Student: A tyrosine stands out on one helix of this target, with a patch of leucines and alanines alongside it. The protein is a transcriptional coactivator p15 (PC4) C-terminal domain-containing protein from Candidatus Woesearchaeota.

Its sequence is: MSSKPEMRFKAGSITATIWKNEQETGEKRFSYYTVSLDRNYRDKNGSWQKTNSMRINDLPKAALVLNKAYDYLATKQEESAA

The starting minibinder, 88 residues long, is: SMSDSETIEALKNIIRALEEAYKKGDPKAIERLRKDLEKAIGPAVTAIVFAVVNNAKNAGRSDKELVKPAIFLARVFLGQAERSKAKS

Computed backbone of the complex, before any changes:
């Protein structure tokens, strides 16, 4: 039902955002995490836009920020298990 | 990009197959799903998935641990397809 950004990892114009989502299902509430990957660019009108489309030079940056997002979430679960 | 609904269903099937591969410790399932991924999210984004898996492999992670980041990434792109459908 609601989503809040918890963390971002950036490399140039490439951003991985971790979202904390809270949802109610009947009598229970639970939270879960999702990750989005975006590239910022200027369109032909000069306005900043976001896209999921990646250029060849963006691929190493996208891999880097997604690795960081994965590590963040994996470490977070280990901490909560303590 | 042809249909968000088709992309969503394809990614759900891929995630299901990867979850089974995780239970079996079968990282070869990731390569067998390459064409399905390329159809669902395109070859460039699929290359990101394999780059992340290769980084884990080069870091010496076990075969079972290679499937976890693949599942994580498939869920990232499932979420993106779901958001794209909701905006249209």
């Amino acid at each position: 039902m609601s989503s809040k950004p918890e963390m971002r990892f950036k490399a140039g114009s490439i951003t991985a955002t971790i979202w904390k989502n809270e949802q109610e299902t009947g009598e229970k509430r639970f939270s879960y995490y999702t990750v989005s990957l975006d590239r910022n660019y200027r369109d032909k009108n000069g306005s900043w836009q976001k896209t999921n489309s990646m250029r060849i030079n963006d691929l190493p940056k996208a891999a880097l920020v997604l690795n960081k997002a994965y590590d963040y979430l994996a470490t977070k679960q280990e901490e909560s298990a303590a | 990009s042809m249909s968000d609904s088709e992309t969503i269903e394809a990614l759900k099937n891929i995630i299901r197959a990867l979850e089974e591969a995780y239970k079996k410790g079968d990282p070869k399932a990731i390569e067998r799903l390459r064409k399905d991924l390329e159809k669902a999210i395109g070859p460039a984004v699929t290359a990101i998935v394999f780059a992340v898996v290769n980084n884990a492999k080069n870091a010496g992670r076990s075969d079972k641990e290679l499937v976890k980041p693949a599942i994580f990434l498939a869920r990232v792109f499932l979420g993106q397809a779901e958001r794209s459908k909701a905006k249209s």

How do they meet?

Tutor: Binder helix 3 lies against target Leu59, Ala63 and Asn67, while helix 4 covers that tyrosine, Tyr70, and reaches target Val35 and Leu37 on a strand. These structures, and every change in binding we discuss, come from computation rather than measurement.

Student: The first step mutates the binder at Ile48Val. What happens?

Tutor: Ile48, on helix 3, rests against target Leu59 and Ala63. With valine, predicted affinity rises, and the variant becomes the parent sequence, the best design so far. Val48 keeps both contacts and adds target Ala62, perhaps because a shorter side chain lets the helices settle closer.

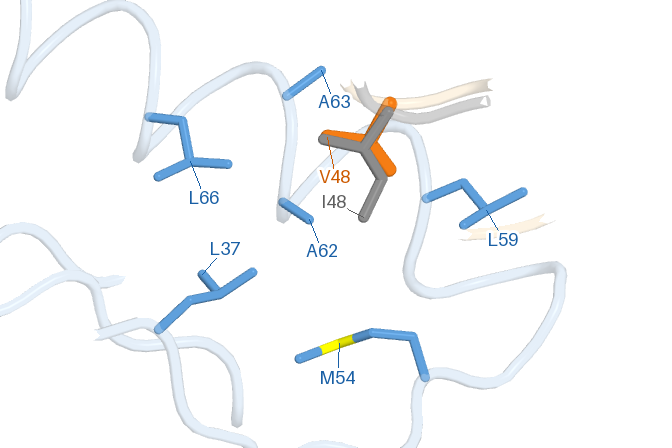
Ile48Val, with the old side chain gray, the new one orange, and target residues including Leu59, Ala62 and Ala63 blue. Throughout, dashed lines are the polar contacts of just the one model drawn; a bond that most other predictions lack is treated as absent in the text.

Student: What about Asn55Thr with Gln80Tyr?

Tutor: Asn55 on helix 3 grazes target Asn67, and Gln80 on helix 4 leans on target Asn52. Computed binding goes down sharply, so the parent sequence stays. No reliable bound arrangement emerges. Tyrosine may be too bulky there, but either mutation could be responsible.

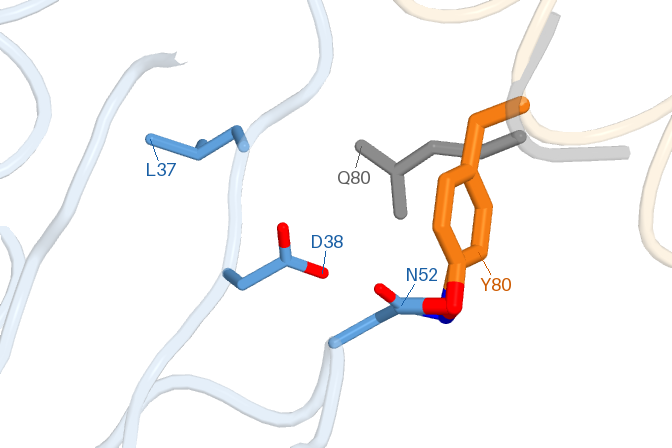
Gln80Tyr beside target Leu37, Asp38 and Asn52.

Student: And Ala44Leu with Pro69Val?

Tutor: Ala44 on helix 3 hardly reaches target Leu59, while Pro69 on helix 4 sits against target Tyr70. This pair is predicted to bind far better, and both enter the parent sequence. Leu44 now presses on Leu59, Val69 keeps the tyrosine contact, and binder Glu65 gains packing and a hydrogen bond with Tyr70. Leucine probably buries more nonpolar surface, and replacing proline may steady the helix, though their contributions cannot be separated.

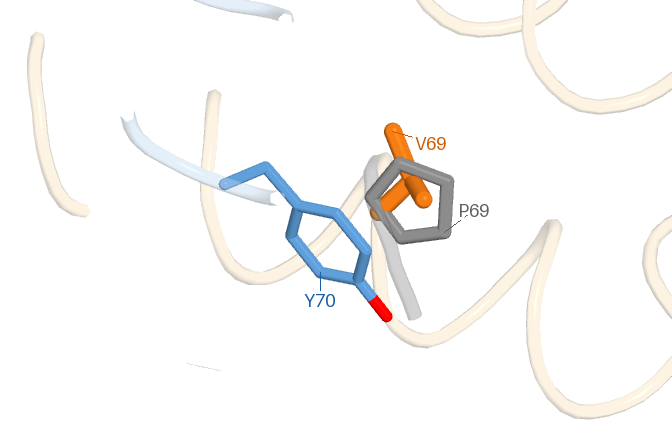
Pro69Val next to target Tyr70.

Student: How do Glu65Arg and Arg83Met fare?

Tutor: Both are on helix 4, where Glu65 hydrogen-bonds to target Tyr70 and Arg83 brushes target Ser36. Predicted affinity falls steeply, and neither is kept. The complex is too uncertain to read contacts from. Losing glutamate as a hydrogen-bond acceptor might matter, as might the accompanying methionine.

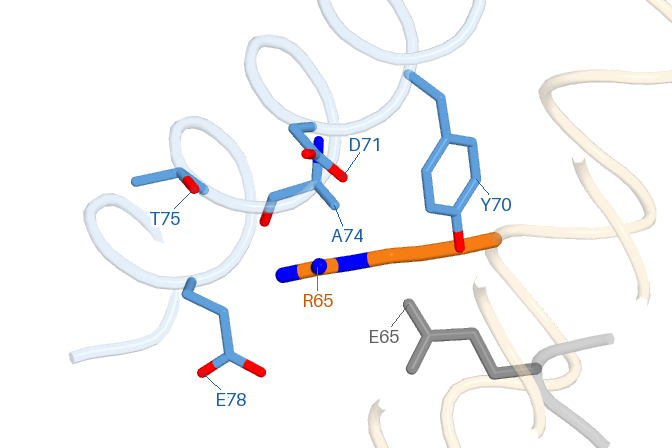
Glu65Arg, overlaid on the parent's pose, near target Tyr70, Asp71 and Ala74.

Student: What does Gln80Met do alone?

Tutor: Gln80 touches target Asn52. Computed binding goes down, so glutamine stays. Methionine holds that contact and adds target Leu37, so the contacts do not explain the loss. A polar amide may simply suit this edge of the site better.

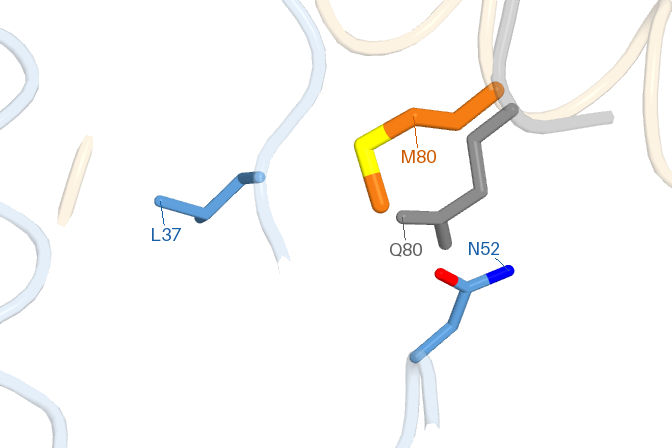
Gln80Met with target Leu37 and Asn52.

Student: The next step combines Glu65His and Val76Ile. What follows?

Tutor: Glu65 engages target Tyr70, and Val76, further along helix 4, contacts target Val35 and Leu66. The variant is predicted to bind worse and is set aside. His65 preserves the packing and hydrogen bond, and binder Asn55 gains contact with target Asn67, but Ile76 loses Leu66. The larger side chain may shift the fit, or histidine may be a poorer partner for the tyrosine.

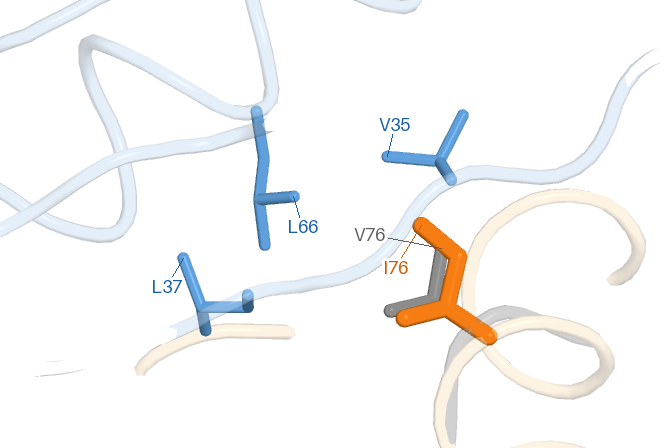
Val76Ile among target Val35, Leu37 and Leu66.

Student: What of Val52His plus Phe72Ile?

Tutor: Val52 on helix 3 meets target Ala63 and Asn67, and Phe72 on helix 4 nestles among target Val35, Ala69 and Tyr70. Predicted affinity falls a long way, leaving the parent sequence unchanged. The binder cannot be placed with confidence. Burying a polar histidine and removing an aromatic ring could each be costly.

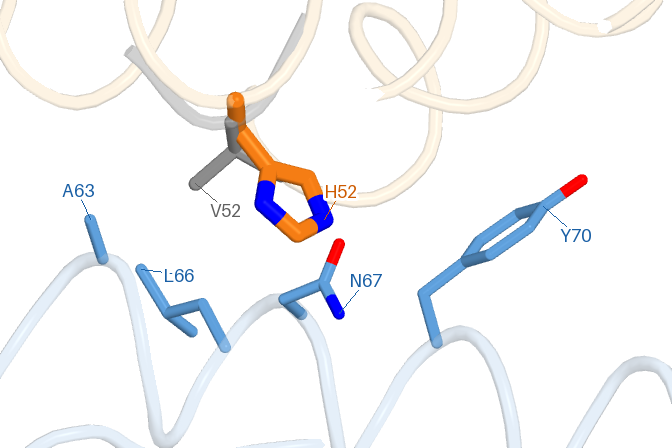
Val52His, superimposed on the parent's pose, with target Ala63, Leu66, Asn67 and Tyr70.

Student: And Val52Leu with Phe72Tyr, at the same positions?

Tutor: Again the valine starts against the target helix, and the phenylalanine between that helix and the strand. This version is predicted to bind much worse and is dropped. There is no dependable model of the complex, but I suspect little room for either leucine's extra carbon or tyrosine's hydroxyl.

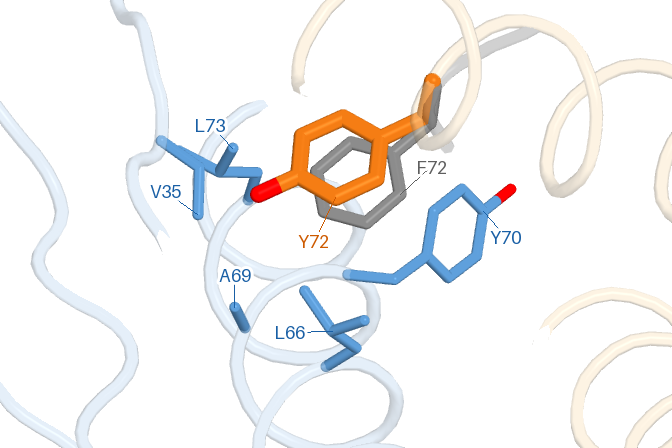
Phe72Tyr, laid onto the parent's pose, among target Val35, Ala69 and Tyr70.

Student: Suppose Phe72Tyr comes with Arg61Tyr instead?

Tutor: Arg61, in a binder loop, forms a salt bridge with target Asp71, while Phe72 occupies its niche by target Val35. Computed binding goes down heavily, and both are discarded. No convincing pose appears. Tyrosine cannot supply the charge for that bridge, although the shared Phe72Tyr might explain the loss by itself.

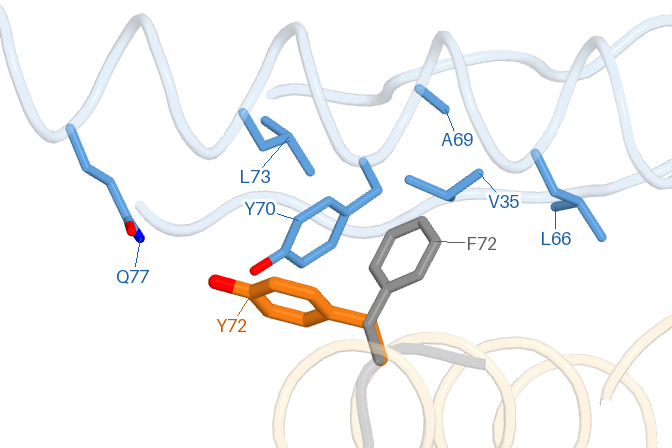
Phe72Tyr, overlaid on the parent's pose, with target Val35, Tyr70, Leu73 and Gln77.

Student: What happens with Ser5Ala?

Tutor: Ser5, on helix 1, has no lasting contact with the target. Predicted affinity is about the same, and the parent sequence keeps serine. Alanine makes no steady contact either, which probably explains the indifference.

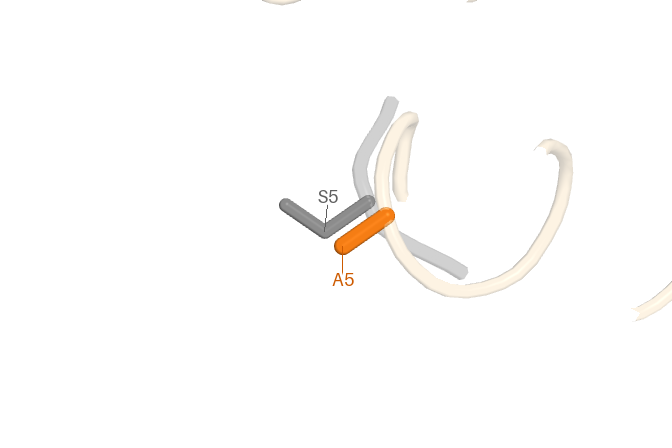
Ser5Ala, with no target residue close enough to draw.

Student: How about Leu44Asp and Gln80Ile?

Tutor: Leu44 lies on target Leu59, and Gln80 on target Asn52. The pair is predicted to bind far worse and is not carried forward. Both replacements still touch the same partners, so the trouble is plausibly chemical: aspartate puts a charge against a greasy leucine, while isoleucine offers only hydrocarbon to a polar asparagine.

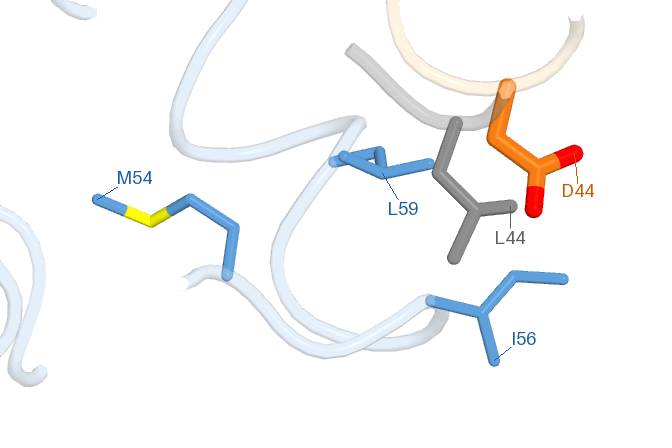
Leu44Asp near target Met54, Ile56 and Leu59.

Student: And Val48Phe together with Phe72Tyr?

Tutor: Val48 fits against target Leu59, Ala62 and Ala63, and Phe72 against target Val35, Ala69 and Tyr70. Predicted affinity falls sharply, so neither stays. The binder's placement becomes uncertain. A ring at position 48 may force the helices apart. Phe72Tyr has now accompanied three large losses, which is suggestive, though none isolates it.

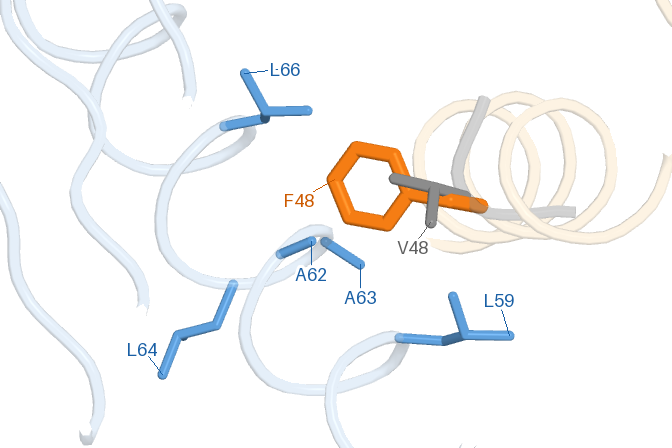
Val48Phe, superimposed on the parent's pose, beside target Leu59, Ala62 and Ala63.

Student: What does Asp36Pro do?

Tutor: Asp36 is on helix 2 and has no steady partner on the target. Computed binding is essentially unchanged, and the parent sequence stands. Proline also stays out of the interface. It often disrupts helices, but seems tolerated here.

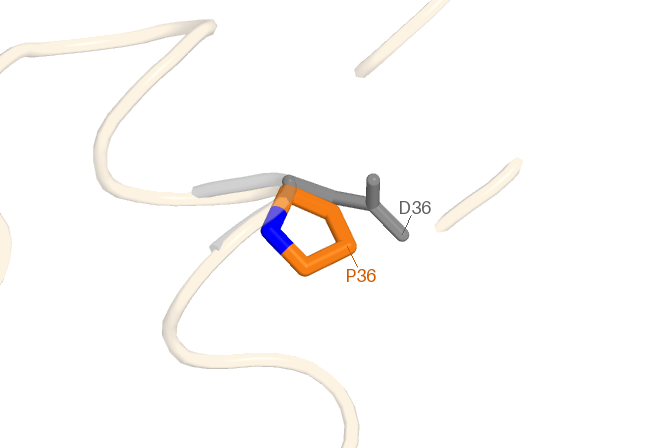
Asp36Pro, with no target residue within drawing range.

Student: What if Asp36Pro is paired with Val48Ile?

Tutor: Asp36 is off the interface, and Val48 touches target Leu59, Ala62 and Ala63. Computed binding goes up, and both join the parent sequence. Pro36 remains without a partner. Ile48 contacts target Met54, Leu59 and Ala62, while binder Leu44 moves from Leu59 to target Met54, Arg55 and Ile56. Since proline alone is neutral, isoleucine likely makes the difference, even though it reverses the first step. The preferred size seems to depend on the surroundings, which now include Leu44.

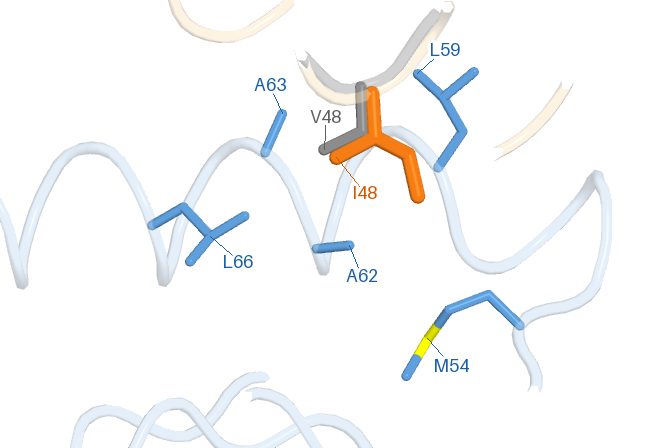
Val48Ile among target Met54, Leu59, Ala62 and Ala63.

Student: How does Val76Phe turn out?

Tutor: Val76 now rests on target Val35. The mutant is predicted to bind much worse, so valine remains. No trustworthy complex results, and the likeliest reading is that the ring is too large for the space against the strand.

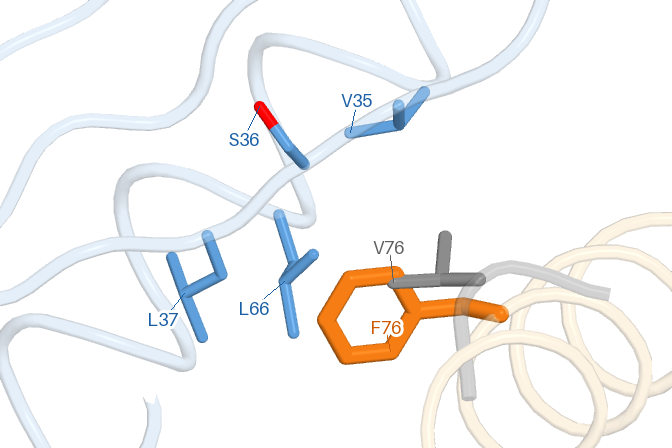
Val76Phe beside target Val35, Ser36, Leu37 and Leu66.

Student: And Val52Trp with Glu65Tyr?

Tutor: Val52 contacts target Ala63, Leu66 and Asn67, with a backbone hydrogen bond to that asparagine, and Glu65 bonds to target Tyr70. Predicted affinity falls greatly, and the pair is rejected. Without a credible pose, I can only suggest that tryptophan crowds the interface or that tyrosine poorly replaces glutamate.

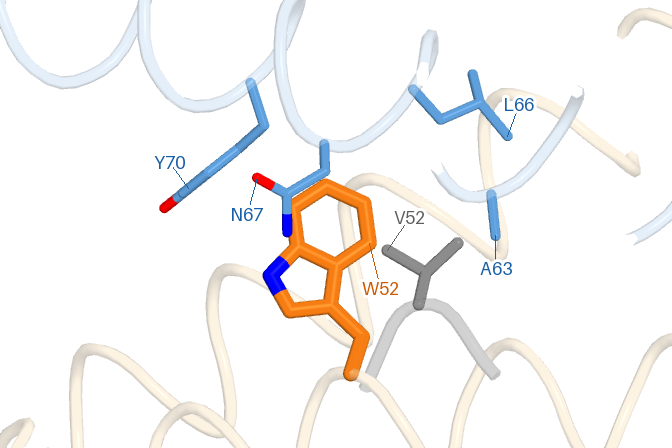
Val52Trp with target Ala63, Leu66, Asn67 and Tyr70.

Student: What about Ala51Pro and Glu65Asp?

Tutor: Ala51 on helix 3 skims target Leu59 and Ala63, while Glu65 lies against target Tyr70 and hydrogen-bonds to it. Computed binding goes down, and the parent sequence holds. Pro51 has no steady contact, Asp65 only grazes the tyrosine, and binder Leu44 loses its partners. New contacts join binder Ala47 to target Leu59, binder Arg61 to target Tyr70, and binder Gln80 to the backbone of target Leu37. Proline may distort helix 3, and aspartate may be too short for the hydrogen bond.

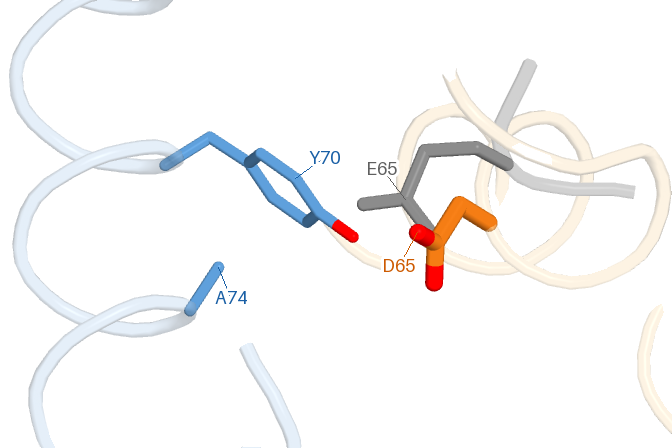
Glu65Asp near target Tyr70 and Ala74.

Student: Which design comes out best overall?

Tutor: The one carrying Asp36Pro, Ala44Leu and Pro69Val, with position 48 back at isoleucine. It has a confidently modelled interface and is predicted to bind far better than the start.

Its sequence is: SMSDSETIEALKNIIRALEEAYKKGDPKAIERLRKPLEKAIGPLVTAIVFAVVNNAKNAGRSDKELVKVAIFLARVFLGQAERSKAKS

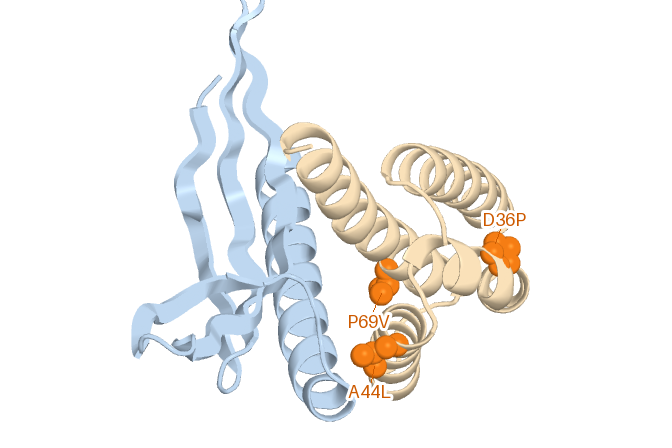
The final complex, with the target pale blue, the binder pale orange, and side chains that differ from the start as orange spheres.

Student: So what does this target want from a binder?

Tutor: The predictions favor two helices with closely fitted nonpolar side chains. On helix 3, Leu44, Ile48 and Val52 follow the target from Met54 to Asn67, with the choice of valine or isoleucine at 48 depending on context. On helix 4, Val69 and Phe72 meet target Tyr70, while binder Leu73, Val76 and Phe77 cover target Leu66, Val35 and Leu37 respectively.

Around that core, they favor polar partners: Glu65 for target Tyr70, Arg61 for target Asp71, Asn55 for target Asn67 and Gln80 beside target Asn52.

They argue most directly against phenylalanine at binder position 76 and methionine at 80. Paired mutations also suggest avoiding a negative charge at 44, a ring at 48, proline at 51, anything larger than valine at 52, and replacements for Glu65 or Phe72.